Client: How can an antibody grip a site that combines a greasy helical patch, scattered charges and a loop with exposed backbone? The target is an ester cyclase from Actinomycetes.

Target sequence: MEKLELVHRFYDDMLNRRKLELAEELLTPDVVLHGPEDRHGPEAVTAVDAFLRPAFPDLRFDVEDVLVQGEKAAIRWTMHATHTGEFLGIAPTGRTIALRANVFFAFRGDRIAELWPVIDIAGLRGQLDQ

Starting Fv: VH: QVQLQESGPGLVKPSETLSLTCTVSGFPVGGYKWHWVRQAPGKGLEWLGVIYPFFPPIYNTPFTSRLTISVDTSKNQFSLKLSSVTAADTAVYYCARFRDMYFDHWGQGTLVTVSS VL: EIVLTQSPDFQSVTPKEKVTITCRASQSVNKFLHWYQQKPDQSPKLLIKHASTLASGIPSRFSGSGSGTDFTLTINSLEAEDAATYYCQQGKILPWTFGQGTKLEIK

The two are predicted to dock like this:
């Protein structure tokens, strides 16, 4: 219950409603965002918003599944948006997009300590190439 | 105000690796996308590649086997390595910022000569 | 890859003349076509963004027009300081490409 609530506060309150100050409450100070290179600290996570919003100002994460076991969660989401700015080398198309991802969270106490996103960029490119 | 400054050796021997660093002032390197462009003497501009936050770099096709672009957020820098250079890689190398579909800021450029 | 072809490659011009430079794209770039000026031993400088919008600090004698595949840079009353090489660049889709350049010299 508490872990599930933490996941929904992360996506619904912090990201969808842009209450980015919640990052200090929801994330450990040493949080790790895993990717092509690992990024550290809550500011690494909130930088995802700064990266996405210029291209997708109306973005909304729709959390479709959450599975929690122990100190980990697996999350499946779709991000819906309108493509109105440059993204990964594609000029704005004005198209509505659905960006799919799977993410693992690791928790420590009442906070998120690690995130492992895998994002369907190929699917997005297919939507923009039409 | 954003400022970009290239640095690195001006002379590189054939078959070795060309290595350049772009120092970014007035803006954090980690939240933005950064480009390398070059210009051979007397020739036009050639885009080499880009590094994005949270994604692997994207390289121009002729360079995919030789080019590496990386970011060092602790030093607010991004870097270029081009392996197995020949005289054809002699050029002025620019780091640049891209926004709204165009390059809005350029470094002053640094000449790299590939010669024995 | 979108190929940009500029015309002419070179032009010798007299001050106060009107100069027109063209850029043709191999496929539509919509309005994502930009113009740069490069003076000797300098980095490129943005002149025109999005086909027709003058960049900050650029004199009003410069203008741009076009959309799709055919674009024009115009200098309505050339000044001696406008001697430079001019490049178009497309920003629709990677890889970013430049035209081969147009060199303007003063007679």
């Amino acid at each position: 219950m508490e872990k599930l609530e933490l996941v929904h506060r992360f996506y619904d309150d912090m990201l969808n409603r842009r209450k980015l100050e919640l990052a200090e409450e929801l994330l450990t100070p040493d949080v790790v965002l895993h990717g092509p290179e690992d990024r550290h600290g809550p500011e690494a996570v909130t930088a995802v918003d700064a990266f996405l919003r210029p291209a997708f100002p109306d973005l909304r994460f729709d959390v479709e599944d959450v599975l929690v076991q122990g100190e980990k969660a697996a999350i499946r989401w779709t991000m819906h948006a309108t493509h109105t700015g440059e993204f990964l080398g594609i000029a704005p198309t004005g198209r509505t997009i659905a960006l799919r991802a799977n993410v693992f969270f690791a928790f420590r106490g009442d906070r998120i300590a690690e995130l492992w996103p895998v994002i369907d960029i190929a699917g997005l490119r297919g939507q923009l190439d039409q | 105000q954003v400022q970009l400054q290239e640095s690195g050796p001006g002379l590189v021997k054939p078959s070795e690796t060309l290595s350049l660093t772009c120092t970014v002032s007035g803006f954090p390197v980690g939240g933005y996308k950064w480009h390398w462009v070059r210009q051979a003497p007397g020739k036009g501009l050639e885009w080499l590649g880009v590094i994005y936050p949270f994604f692997p770099p994207i390289y121009n096709t002729p360079f995919t086997s030789r080019l590496t672009i990386s970011v060092d957020t602790s030093k607010n820098q991004f870097s270029l390595k081009l392996s197995s250079v020949t005289a054809a890689d002699t050029a002025v190398y620019y780091c640049a910022r891209f926004r709204d579909m165009y390059f809005d800021h350029w470094g002053q450029g640094t000449l790299v000569t590939v010669s024995s | 890859e979108i190929v940009l072809t500029q015309s002419p490659d070179f032009q010798s011009v007299t001050p106060k003349e009107k100069v027109t430079i063209t850029c043709r794209a191999s496929q539509s770039v919509n309005k994502f076509l930009h113009w740069y000026q490069q003076k000797p031993d300098q980095s490129p400088k943005l002149l025109i963004k999005h086909a027709s919008t003058l960049a900050s600090g650029i004199p009003s004698r410069f203008s741009g027009s076009g959309s799709g595949t055919d674009f024009t840079l115009t200098i309505n009353s050339l000044e001696a300081e406008d001697a430079a090489t001019y490049y178009c660049q497309q920003g629709k889709i990677l890889p970013w490409t430049f035209g081969q350049g147009t060199k303007l010299e003063i007679k």

Consultant: It has to match each chemistry. Numbering each chain sequentially, heavy-chain P53, F54 and F55 cover the patch around target F51. Heavy-chain K33 pairs with target E86, while the light chain hydrogen-bonds to the loop backbone at target G89 and A91. All structures and binding outcomes here are computed predictions, not measurements.

Client: What happens with heavy-chain P53→I, F54→V and F98→Y?

Consultant: P53 rests on target F51, F54 nestles among target L33, R39, A47, V48 and F51, and F98 grazes target E86. This variant underperforms the start by far in silico, with no reliable pose. Losing the F54 ring may empty the patch, but no substitution is isolated.

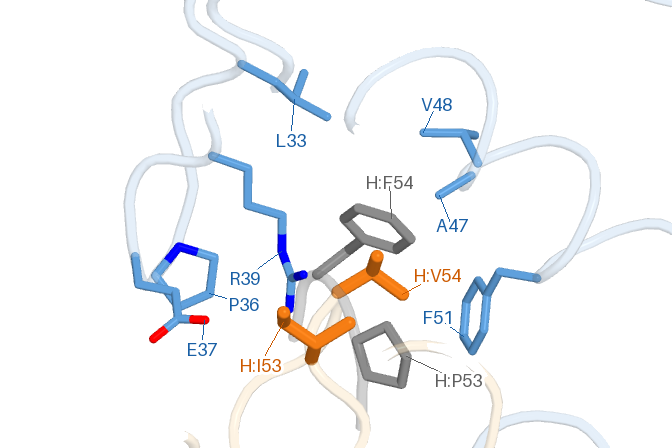
Heavy-chain F54→V and P53→I overlaid on the earlier pose near target V48 and F51, with old side chains gray, new ones orange and target residues blue. Throughout, dashed lines are the polar contacts of just the one model drawn; the description keeps to bonds found in a majority of the models.

Client: And heavy-chain Y52→N with light-chain K92→F and L94→H?

Consultant: Y52 touches target L88 and hydrogen-bonds to target E86 and G89. K92 and L94 pair backbone to backbone with target A91 and G89, respectively. In silico, the combination underperforms badly. It has no dependable placement, perhaps because several contacts with the loop are disturbed together.

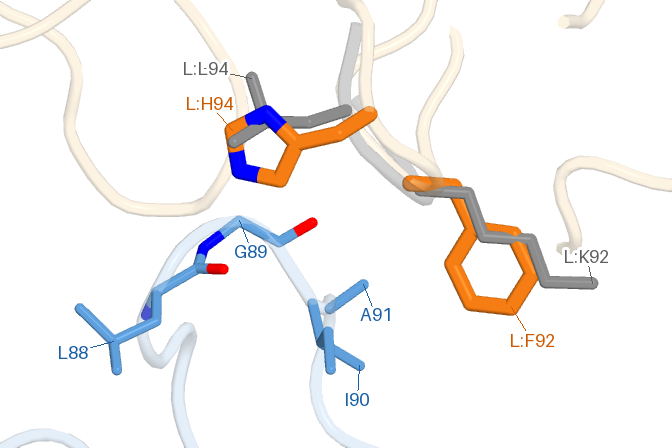
Light-chain K92→F and L94→H overlaid on the earlier pose near target G89 and A91.

Client: What about light-chain K92→R alone?

Consultant: K92 lies against target A91 besides bonding to its backbone. Arginine outperforms it in silico, giving a new running best. The backbone bond persists and no new contact appears, so the contacts leave the gain unexplained.

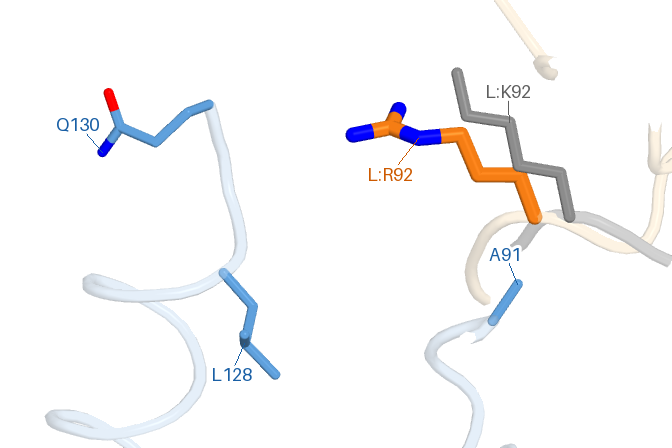
Light-chain K92→R near target A91, L128 and Q130.

Client: How do heavy-chain K33→R and I58→Y fare?

Consultant: K33 forms the salt bridge with target E86, and I58 brushes target L88 and R125. The pair heavily underperforms the running best in silico and yields no trustworthy pose. Arginine preserves the charge, so added bulk at either position may be the trouble.

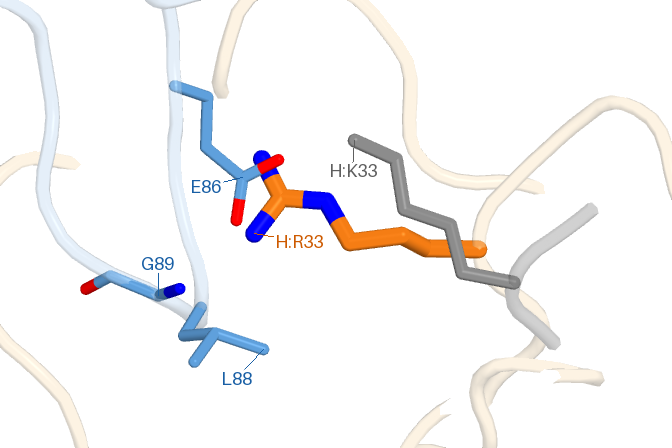
Heavy-chain K33→R overlaid on the earlier pose near target E86, L88 and G89.

Client: What does light-chain R92→S do?

Consultant: R92 makes the backbone bond to target A91. Serine underperforms in silico, so arginine stays. S92 only skims target G89 and A91, suggesting that a long, positive side chain helps position this stretch of backbone.

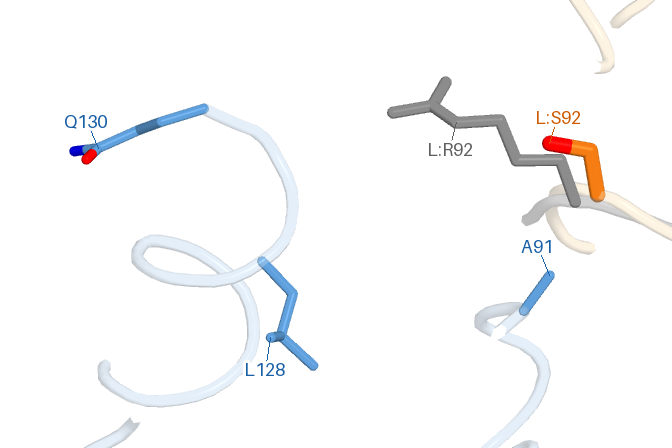
Light-chain R92→S near target A91, L128 and Q130.

Client: And heavy-chain P56→D, I58→D and F98→Q?

Consultant: P56 leans on target P36, I58 lightly touches target L88 and R125, and F98 has no persistent contact. This variant outperforms by a wide margin in silico and becomes the running best. D58 forms a salt bridge with target R125, Q98 hydrogen-bonds to target E86, and D56 scarcely reaches P36.

Heavy-chain K33 now meets target F51, and light-chain W96 bonds to the target G89 backbone. Heavy-chain Y52 trades its contact with target F51 and bonds to E86 and G89 for a bond to the L88 backbone. Giving the target's charges polar partners probably helps, though no single substitution can take the credit.

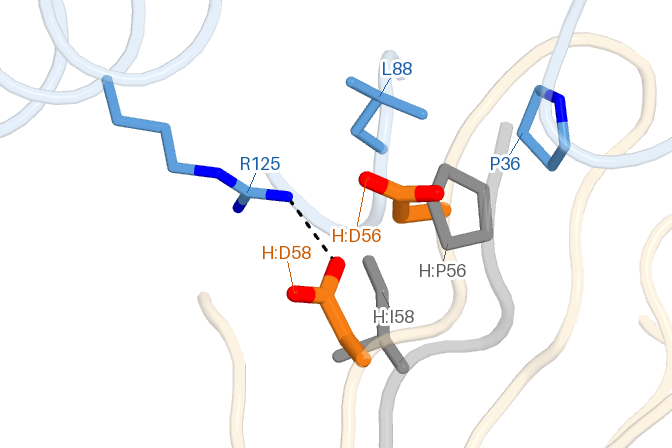
Heavy-chain I58→D and P56→D near target P36, L88 and R125.

Client: What comes of heavy-chain P53→S?

Consultant: P53 sits against target F51. Serine underperforms sharply in silico, leaving the pose uncertain. Proline offers a nonpolar ring and restricts the backbone, and serine plausibly sacrifices both benefits.

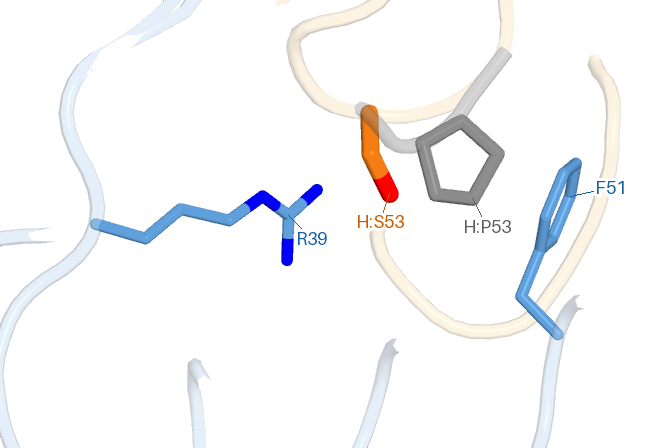
Heavy-chain P53→S overlaid on the earlier pose near target R39 and F51.

Client: And heavy-chain P53→W?

Consultant: This replaces the same contact with target F51, and it too underperforms greatly in silico. W53 lies against target R39 and A47, with a backbone hydrogen bond to R39. Heavy-chain F54 loses target F51, while heavy-chain Y52 gains it. Together, these variants suggest that proline's shape seats the neighbouring rings.

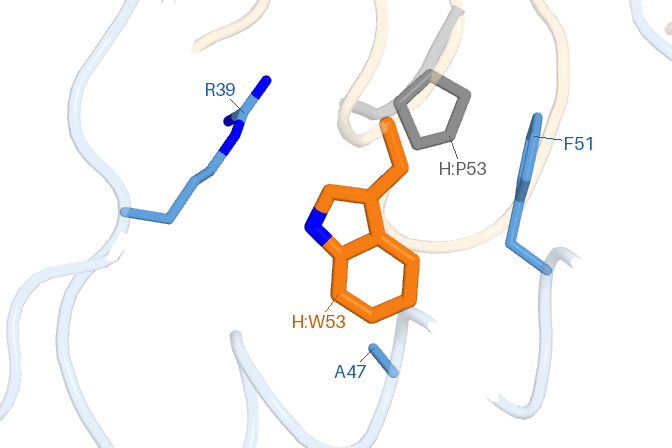
Heavy-chain P53→W near target R39, A47 and F51.

Client: How about heavy-chain M101→T?

Consultant: M101 stretches across target E86, A91 and P92. In silico, the variant underperforms the running best severely, and no credible pose emerges. The shorter side chain may give up packing that this particular sequence depends on.

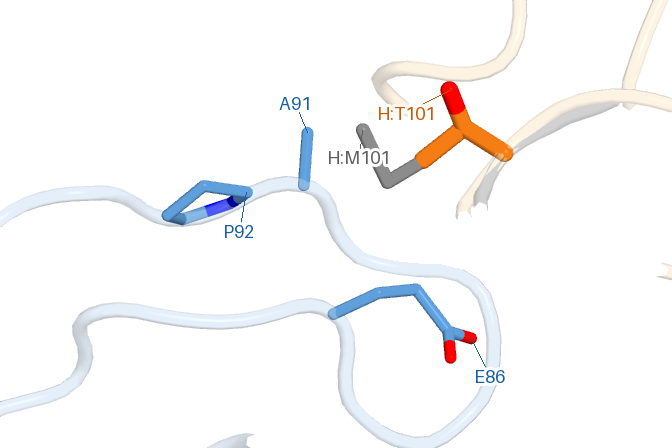
Heavy-chain M101→T overlaid on the earlier pose near target E86, A91 and P92.

Client: What about light-chain F32→H?

Consultant: F32 covers target A91 and P92. Histidine underperforms by a long way in silico, without a reliable placement. Its smaller, more polar ring probably suits that nonpolar surface less well.

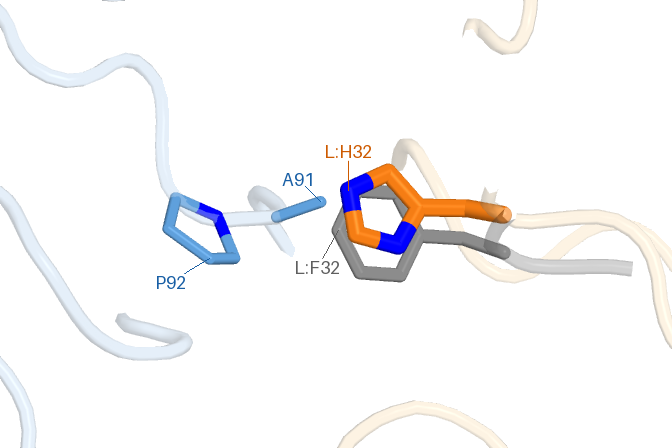
Light-chain F32→H overlaid on the earlier pose near target A91 and P92.

Client: And heavy-chain Y32→N?

Consultant: Y32 has no lasting contact with the target. The variant outperforms in silico and is carried forward. N32 has none either, but heavy-chain Y52 regains its bond to the target G89 backbone, so the effect may be indirect.

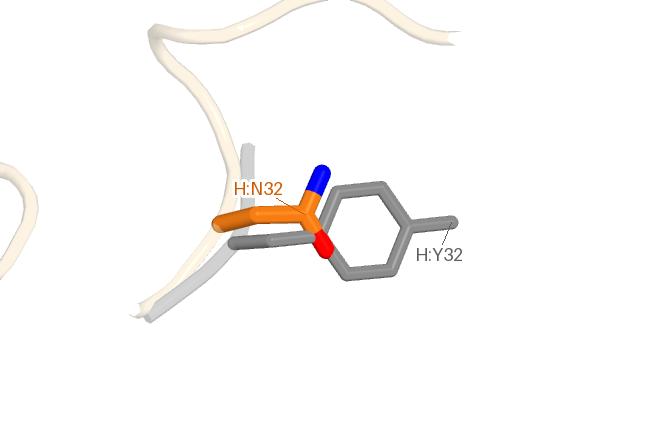
Heavy-chain Y32→N, with no target residue close enough to draw.

Client: What happens with heavy-chain R99→E and light-chain R92→K?

Consultant: R99 has no stable target partner, while R92 bonds to the target A91 backbone. Together the substitutions outperform the running best in silico, and both are kept. K92 retains the bond and E99 finds no partner, so the contacts offer no explanation. Since arginine earlier beats lysine at light-chain 92, the heavy-chain charge reversal may contribute, but it is never assessed alone.

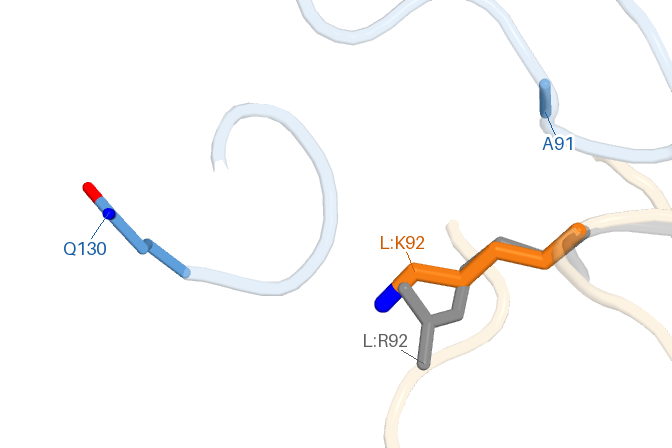
Light-chain R92→K near target A91 and Q130.

Client: How do heavy-chain G31→E and M101→T fare together?

Consultant: G31 makes no consistent contact, and M101 still spans target E86, A91 and P92. This pair outperforms in silico, becoming the running best. T101 keeps E86 and A91, E31 has no steady partner, and heavy-chain Y52 loses its bond to target G89. None of that explains the gain. Threonine's effect seems to depend on context, which now includes E31 and the other intervening substitutions.

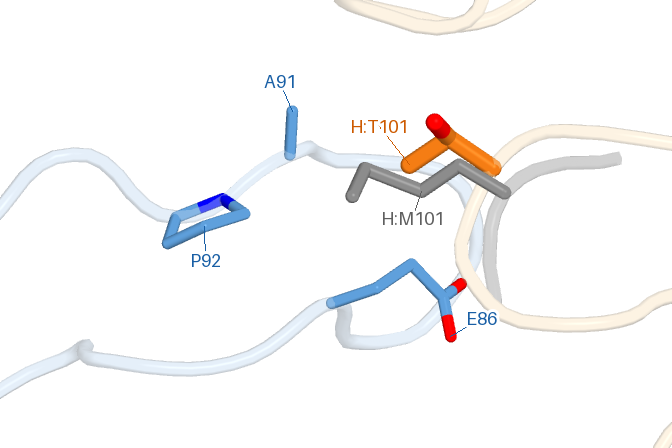
Heavy-chain M101→T near target E86, A91 and P92.

Client: What about heavy-chain F54→W and F55→W?

Consultant: F54 contacts target L33, R39, A47, V48 and F51, while F55 contacts target F51, F87, L88 and I121. The variant strongly underperforms in silico. W55 keeps those partners, but W54 loses L33 and V48 and picks up target A44. Heavy-chain D56 settles against target P36, heavy-chain G30 loses a backbone bond to target R39, and heavy-chain K33 leaves target F51. The larger rings likely shift the fit, though their effects cannot be separated.

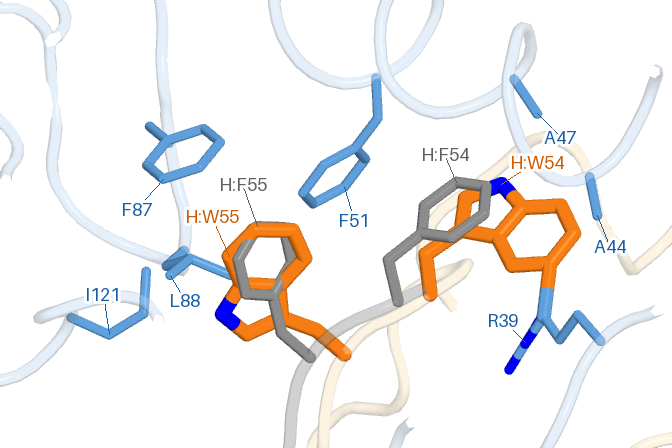
Heavy-chain F54→W and F55→W near target A44, F51, F87 and I121.

Client: And heavy-chain Q98→R with light-chain F32→V and I93→S?

Consultant: Q98 hydrogen-bonds to target E86, F32 covers target A91 and P92, and I93 grazes target G89, I90 and D129. In silico, this combination underperforms the running best. R98 gains a salt bridge with E86, but V32 reaches only A91, and S93 just brushes G89. Lost packing may outweigh the new charge pair, especially as heavy-chain K33 already partners E86.

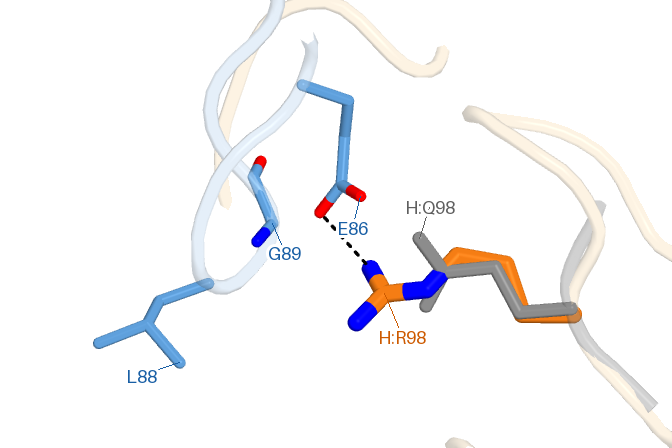
Heavy-chain Q98→R near target E86, L88 and G89.

Client: Which design ranks highest overall?

Consultant: The one carrying heavy-chain G31→E, Y32→N, P56→D, I58→D, F98→Q, R99→E and M101→T, with the starting light chain. It far outperforms the start in silico, and its interface is predicted with confidence.

Its sequence: VH: QVQLQESGPGLVKPSETLSLTCTVSGFPVGENKWHWVRQAPGKGLEWLGVIYPFFDPDYNTPFTSRLTISVDTSKNQFSLKLSSVTAADTAVYYCARQEDTYFDHWGQGTLVTVSS VL: EIVLTQSPDFQSVTPKEKVTITCRASQSVNKFLHWYQQKPDQSPKLLIKHASTLASGIPSRFSGSGSGTDFTLTINSLEAEDAATYYCQQGKILPWTFGQGTKLEIK

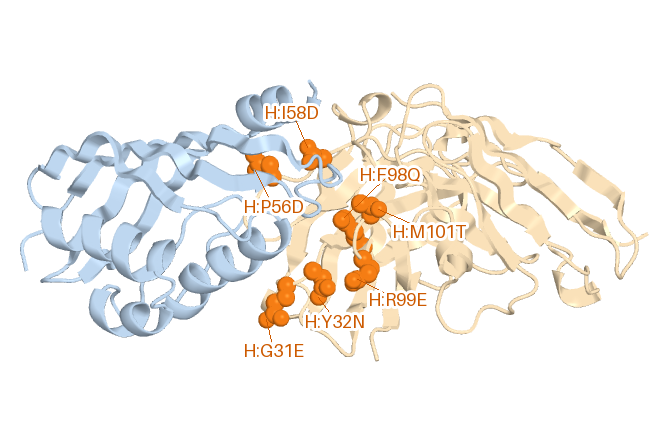
The whole final complex, with the target pale blue, the binder pale orange and side chains that differ from the start as orange spheres.

Client: So what does this target want from a binder?

Consultant: For the hydrophobic patch around target F51, the predictions favor proline at heavy-chain 53 and phenylalanines at 54 and 55. For the charges, they favor heavy-chain K33 and Q98 facing target E86, and an acid at heavy-chain 58 facing target R125.

Along the target loop, they favor a nonpolar ring at light-chain 32 over A91 and P92, plus hydrogen bonds to the backbone from heavy-chain Y52 and light-chain 92, L94 and W96. Light-chain 92 suits lysine or arginine, while heavy-chain 101 accepts threonine only in some contexts.

They argue against replacing that proline, enlarging both neighbouring phenylalanines together, or putting histidine at light-chain 32 or serine at light-chain 92. An added salt bridge need not improve predicted binding when packing is lost alongside it.